How does a binder grip a surface that is both oily and charged? The site on this target, a DUF3958 domain-containing protein, is a long helical face where aromatic and aliphatic side chains lie among glutamates and other polar groups. A partner has to cover the first kind while accommodating the second.

The target sequence: MSQEIEKRISQCNQKLRNIFEEQNENRIALQNQERAEVSFHEWKNRSNRLFNRILETWHGDKEVFHLFTNMRQEIGQYERKLTFELENEKETLLKEKRHLSEKENDLSYEQQQLQREANT

The starting design, an 83-residue minibinder: MAKLKKKNKRKRRKKPRKSRKIWAKLMERIIQKLAEFAKRIQAASKKKGKGDPKKKRKKKKKFKKVIKKFIDELLKALKRLLE

Computed backbone of the complex, before any changes:
Amino acid sequence: MSQEIEKRISQCNQKLRNIFEEQNENRIALQNQERAEVSFHEWKNRSNRLFNRILETWHGDKEVFHLFTNMRQEIGQYERKLTFELENEKETLLKEKRHLSEKENDLSYEQQQLQREANT
Amino acid sequence: MAKLKKKNKRKRRKKPRKSRKIWAKLMERIIQKLAEFAKRIQAASKKKGKGDPKKKRKKKKKFKKVIKKFIDELLKALKRLLE
């Protein structure tokens, strides 16, 4: 009985340590996600400014102008897919954060109950 | 928490996230489109063989600089998305 409770406490604490490590990895991933979103937004703005300058310079050359606008359109498709993938990854990381917090709360409650049983 | 910072689980880092693979493929496609774009622009510039040769050569040299700088900036920013 007493040895069984101590074994269960030890198992619960190990699970909590694993959850804390996952929470730290999730926190770092969310920070990296935020940096990637900012960098990608800046890149999109810079890309737009550069394309506008190119189109202005070559405005009078219809063949070159159409080549640039076609390229801008083709790159834009991949830019939108990257935006979508960044948003999906953020939602995944936020869901993971919530699930890890729920698991931590459940394990902390179990650990607290086991500790009370061990003390009586 | 401070002790958890020192214990990094390297085992989970040996497989990249699925989203990183997707991002790398999308970046590779952008790189491919930029390379195609550079070839198309170079070909289009050859059709403009008339006019002042000195003025045309200066404009072509400036154009190549702008394109190279644009490609370098895009590649640099895209590389950061993988980190």

Every structure and outcome here is a computer's prediction, and none is a laboratory measurement. Mutations are always in the binder, and each variant is built on and compared with the baseline, the best design so far.

## Along the third helix

Ile67, Glu73 and Leu74 rest against the target's Phe68, Arg46 and Trp43, respectively. Do we keep or toss I67V, E73D and L74F?

Toss; predicted binding worsens, and no reliable pose emerges. Two shorter side chains and a bulkier one may spoil the fit, but we cannot apportion blame.

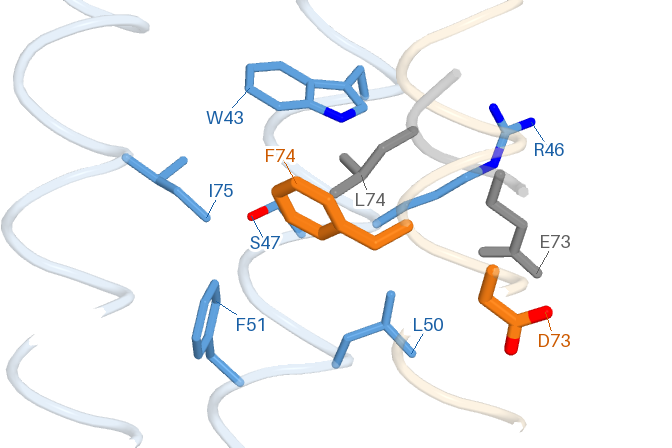
L74F and E73D near target Trp43 and Arg46, with old side chains gray, new ones orange and target residues blue. Each close-up shows one of several predicted models, with close polar atoms joined by dashes; some don't hold up in repeat predictions, and the text doesn't count them.

## Two acids

Ile30 lies on target Tyr78, and Leu74 on target Trp43. Should we expect I30E with L74D to leave binding intact, or change it?

Change it for the worse, the prediction says. The binder's placement becomes uncertain, plausibly because carboxylates pay heavily to shed water against aromatic rings.

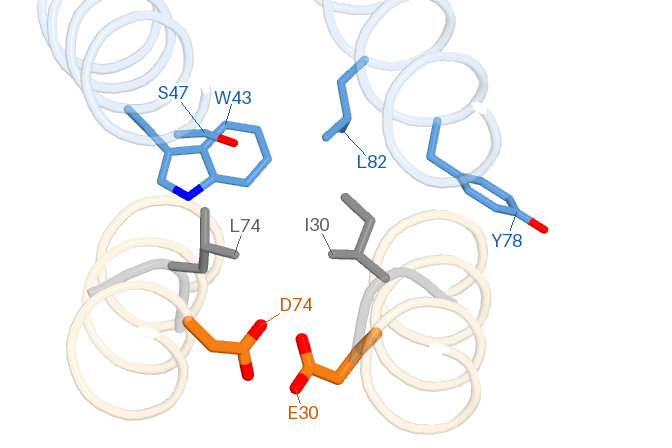
I30E and L74D, laid onto the earlier pose, near target Trp43 and Tyr78.

## A hydroxyl

Phe37 nestles among target Leu67, Phe68 and Met71. Is F37Y likely to gain or lose affinity?

Likely to gain, and it becomes the baseline. Tyr37 retains Leu67 and Met71, trades Phe68 for Asn70 and Glu74, and hydrogen-bonds to Glu74. A ring with a polar tip seems suited to this border between oil and charge.

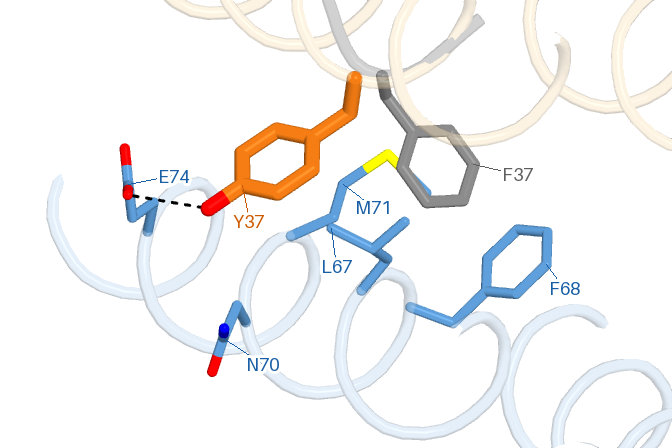
F37Y among target Leu67, Asn70, Met71 and Glu74.

## Arginine to asparagine

Arg80 only grazes target Ser39. Does R80N give better affinity than the baseline has?

No, predicted affinity is about equal, so the baseline stands. Asn80 finds no lasting partner, and the arginine probably contributed little.

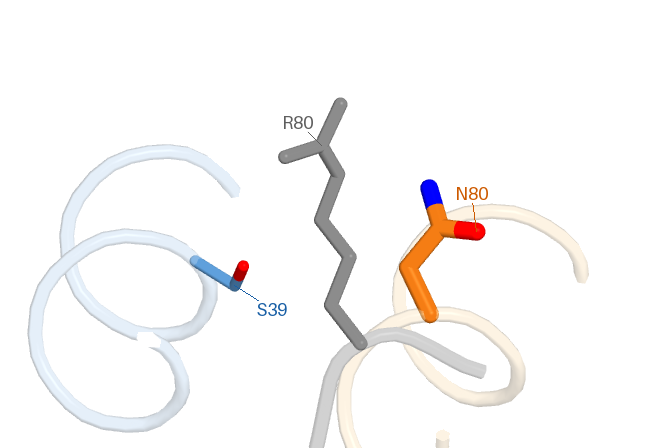
R80N beside target Ser39.

## Across two helices

Tyr37 bonds to target Glu74, Lys59 leans on target Trp58, and Leu81 meets target Ala36 and Phe40. Is combining Y37T, K59M and L81F harmful or helpful?

Very harmful, apparently: the computed complex has no dependable arrangement. Threonine probably cannot span the distance tyrosine does, though the other mutations may contribute.

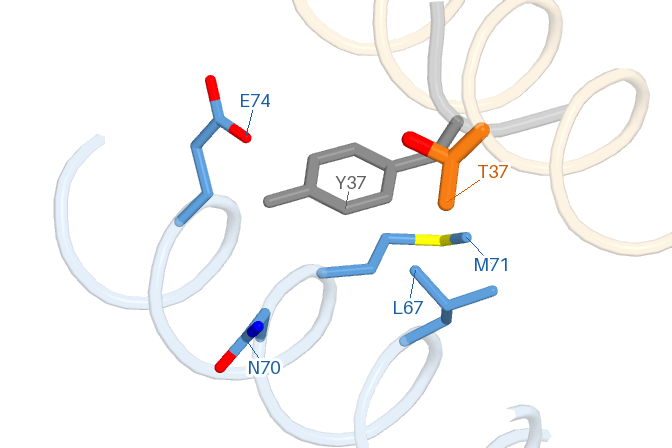
Y37T near target Leu67, Met71 and Glu74.

## A proline

Ile30, in the second helix, contacts target Tyr78. Keep or toss I30P?

Toss; predicted binding falls sharply, with no trustworthy pose. Proline lacks the backbone NH a helix needs, so it likely distorts this one while removing a hydrophobic contact.

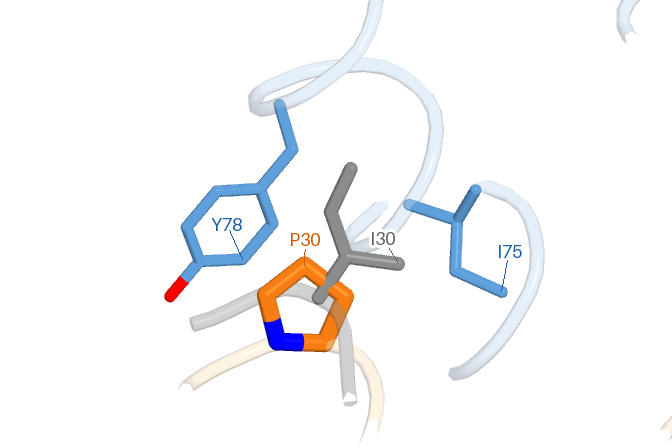
I30P near target Ile75 and Tyr78.

## Three hydrophobic substitutions

Leu26 touches target Lys81 and Leu82, while Tyr37 and Arg40 share target Leu67. Should we expect L26W, Y37L and R40I to leave binding intact?

No, we should expect it to get much worse. The docking is unresolved, but leucine cannot supply tyrosine's hydrogen bond, and tryptophan may crowd its neighbors.

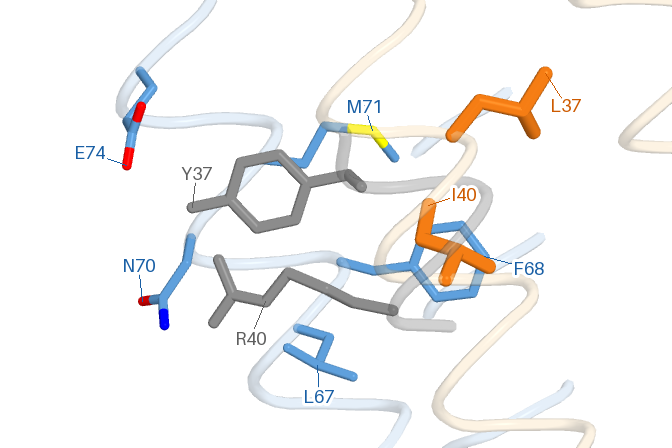
Y37L and R40I, laid onto the earlier pose, near target Leu67 and Glu74.

## Shifting the charge

Lys33 forms a salt bridge with target Glu74, Tyr37 bonds to the same glutamate, and Arg40 lies on target Leu67. Are K33E, Y37D and R40Q likely to gain or lose affinity?

Likely to lose a great deal, and no convincing complex appears. Two new acids facing Glu74 suggest repulsion.

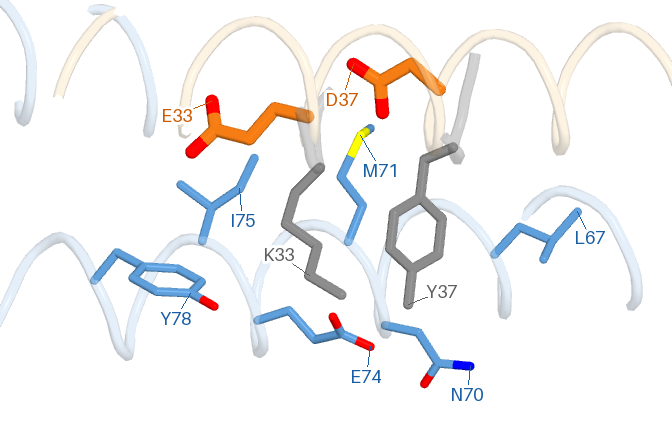
Y37D and K33E, laid onto the earlier pose, around target Glu74.

## The end of the chain

Glu83 brushes target Asn32. Does E83A improve on the baseline's affinity?

No, modelled affinity is about the same, and we leave it behind. Ala83 brushes Asn32 just as lightly, and a few contacts gained elsewhere bring no evident benefit.

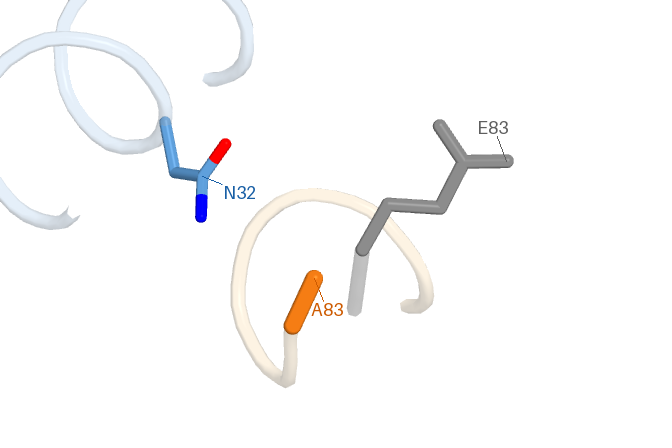
E83A beside target Asn32.

## Opposite ends of the site

Ser19 hydrogen-bonds to target Glu89, and Lys59 lies against target Trp58. Is S19K with K59E harmful or helpful?

Harmful, by prediction. Lys19 touches Glu89 without a hydrogen bond or salt bridge, and Glu59 hardly reaches Trp58. Either loss could explain it; opposite charges placed close together need not pair.

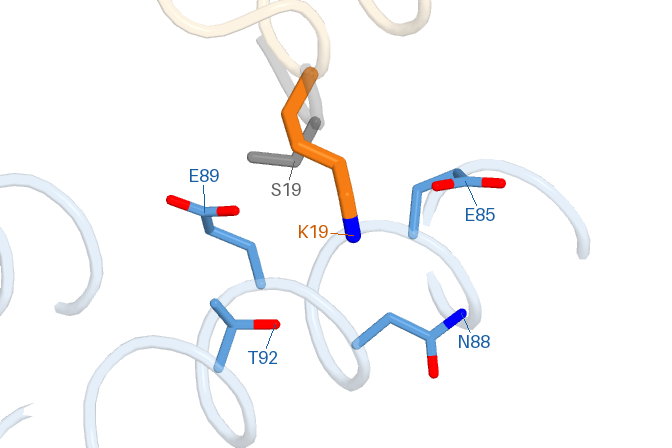
S19K near target Glu85 and Glu89.

## Two alanines

Leu26 covers target Lys81 and Leu82; Ile41 covers target Leu67 and Phe68. Keep or toss L26A with I41A?

Toss; computed binding is far weaker and the pose is in doubt. Alanine favors helices, so lost hydrophobic surface is a likelier cause than a lost helix.

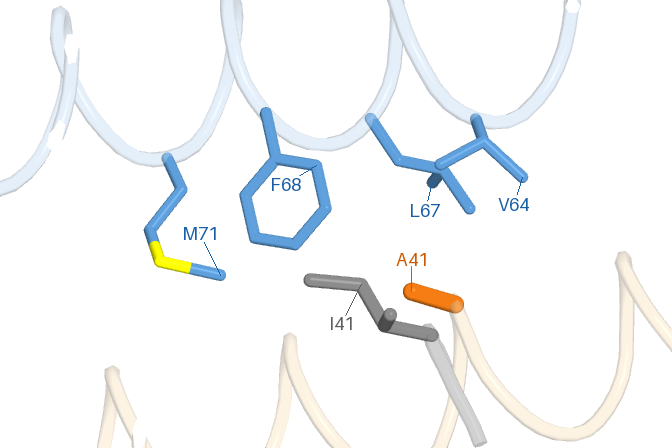
I41A near target Leu67 and Phe68.

## Isoleucine and leucine

Lys33 pairs with target Glu74 and lies along target Tyr78, while Ala77 touches target Trp43. Should we expect K33I with A77L to change binding?

Yes, for the better in the model, and both enter the baseline. Ile33 gives up the salt bridge but contacts Glu74, Ile75 and Tyr78. Leu77 spreads over target Ser39, Phe40 and Trp43. Together, their wider packing seems to outweigh the lost ion pair.

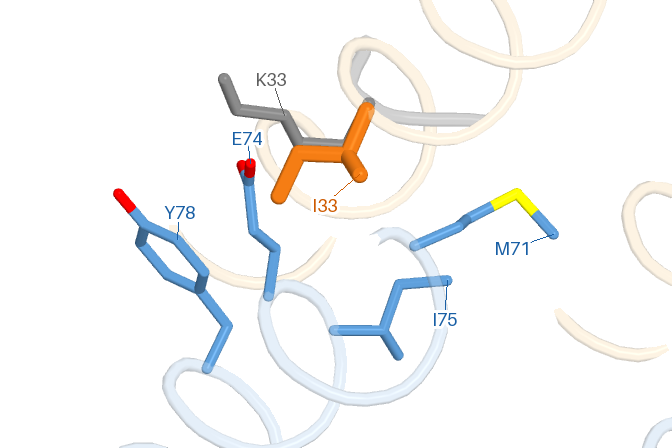
K33I against target Glu74, Ile75 and Tyr78.

## Moving the rings

Trp23 touches target Gln33, Leu82, Leu86 and Glu89. Ile67 now has no consistent partner, and Phe70 sits on target Ser47, Leu50 and Phe51. Are W23M, I67F and F70L likely to gain or lose affinity?

Likely to gain, so all three carry forward. On the target, Met23 meets Leu82, Glu85 and Leu86, and Phe67 reaches Phe51, Phe68 and Met71. Leu70 keeps the old partners and adds Trp43, including a backbone hydrogen bond. The core may fit more snugly, though no single mutation can claim the credit.

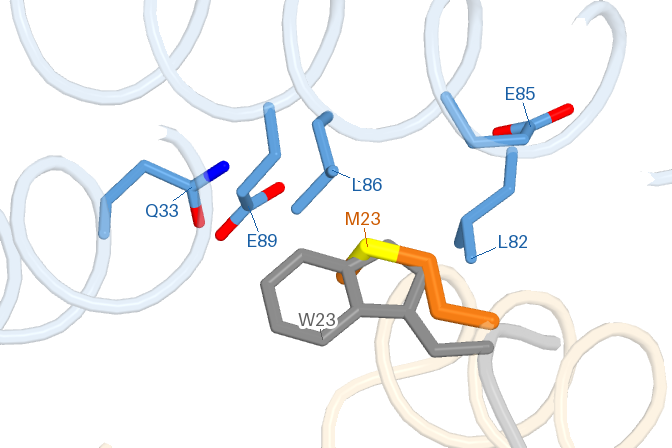
W23M near target Leu82, Glu85 and Leu86.

## A lysine

In this baseline, Leu77 contacts target Ala36, Ser39 and Phe40. Does L77K give better affinity?

No, predicted affinity is far poorer. Lys77 touches Ser39 and Trp43 but leaves Ala36 and Phe40, and binder Ile30 and Leu34 lose contacts too. A charge here probably unsettles packing beyond its own position.

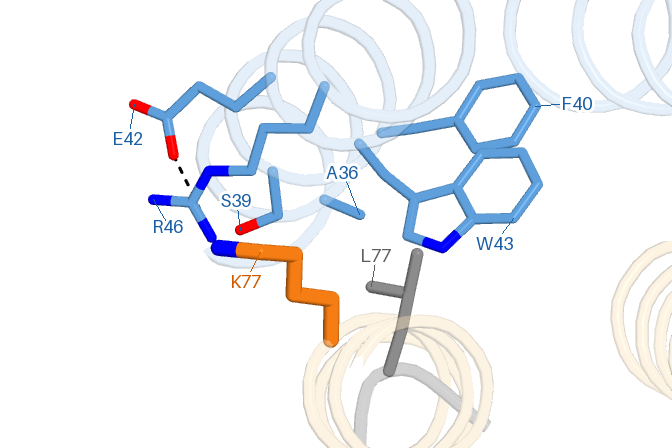
L77K near target Ser39, Phe40 and Trp43.

## Glycine and lysine

Asn8 makes no regular target contact, while Arg29 packs against and hydrogen-bonds to target Tyr78. Is N8G with R29K harmful or helpful?

Neither, as modelled, and the baseline stays. Lys29 keeps the packing without the hydrogen bond, which suggests that bond is dispensable.

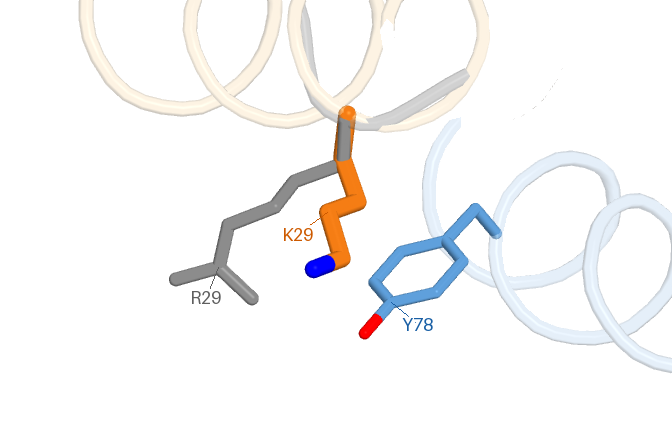
R29K beside target Tyr78.

## Phenylalanine to threonine

Phe63 rests on target Trp58 and Phe68. Keep or toss F63T?

Keep; predicted binding improves, giving a new baseline. Thr63 packs against target Ile54 and Phe68 and hydrogen-bonds to Trp58, while binder Lys60, Lys62 and Val66 gain contacts. The smaller side chain may let the helix settle closer.

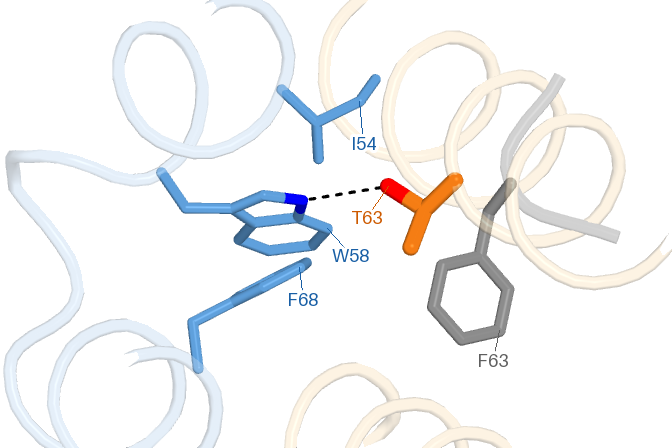
F63T among target Ile54, Trp58 and Phe68.

## One longer, one shorter

Ser45 touches target Trp58. Glu73 lies against target Trp43 and Arg46, forming a salt bridge with the latter. Should we expect S45R with E73D to leave binding intact?

No, predicted binding worsens. Arg45 finds no stable partner, and Asp73 keeps the salt bridge but loses the packing. Glutamate's extra carbon may matter, although E73D is never tried alone.

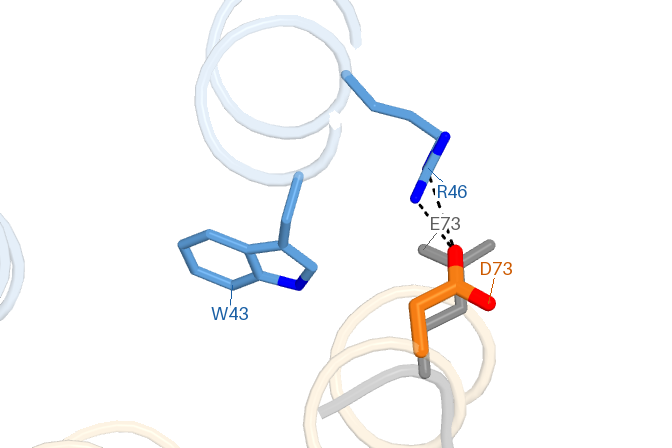
E73D near target Trp43 and Arg46.

## What does this target want?

The best design carries W23M, K33I, F37Y, F63T, I67F, F70L and A77L. Its modelled interface is confident, and its predicted binding is far better than the start's.

Its sequence: MAKLKKKNKRKRRKKPRKSRKIMAKLMERIIQILAEYAKRIQAASKKKGKGDPKKKRKKKKKTKKVFKKLIDELLKLLKRLLE

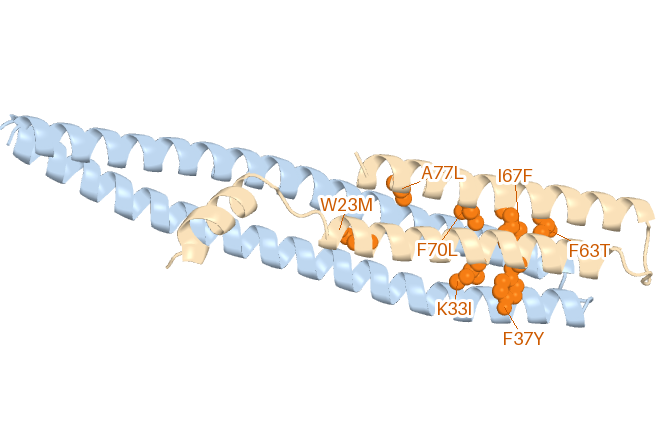
The final complex, with the target pale blue, the binder pale orange and side chains that differ from the start as orange spheres.

The predictions favor two helices presenting a closely fitted hydrophobic face. On the second helix, Met23, Leu26, Ile30, Ile33, Leu34 and Ile41 cover the target from Leu86 through Tyr78 to Leu67. On the third, Phe67, Leu70 and Leu74 address target Phe68, Phe51 and Trp43, with leucine preferred over lysine at binder position 77.

The clearest single gains come from hydroxyls with a partner: Tyr37 bonding to target Glu74, and compact Thr63 to target Trp58. Ser19 and Glu73, paired with target Glu89 and Arg46, also look worth retaining, while positions 8, 29, 80 and 83 tolerate the substitutions tried.

The predictions argue against proline at position 30 and charge within the hydrophobic face. With less certainty, because those mutations come in groups, they also disfavor acids facing target Glu74, losing the ring at position 37, and trimming Leu26 and Ile41 to alanine.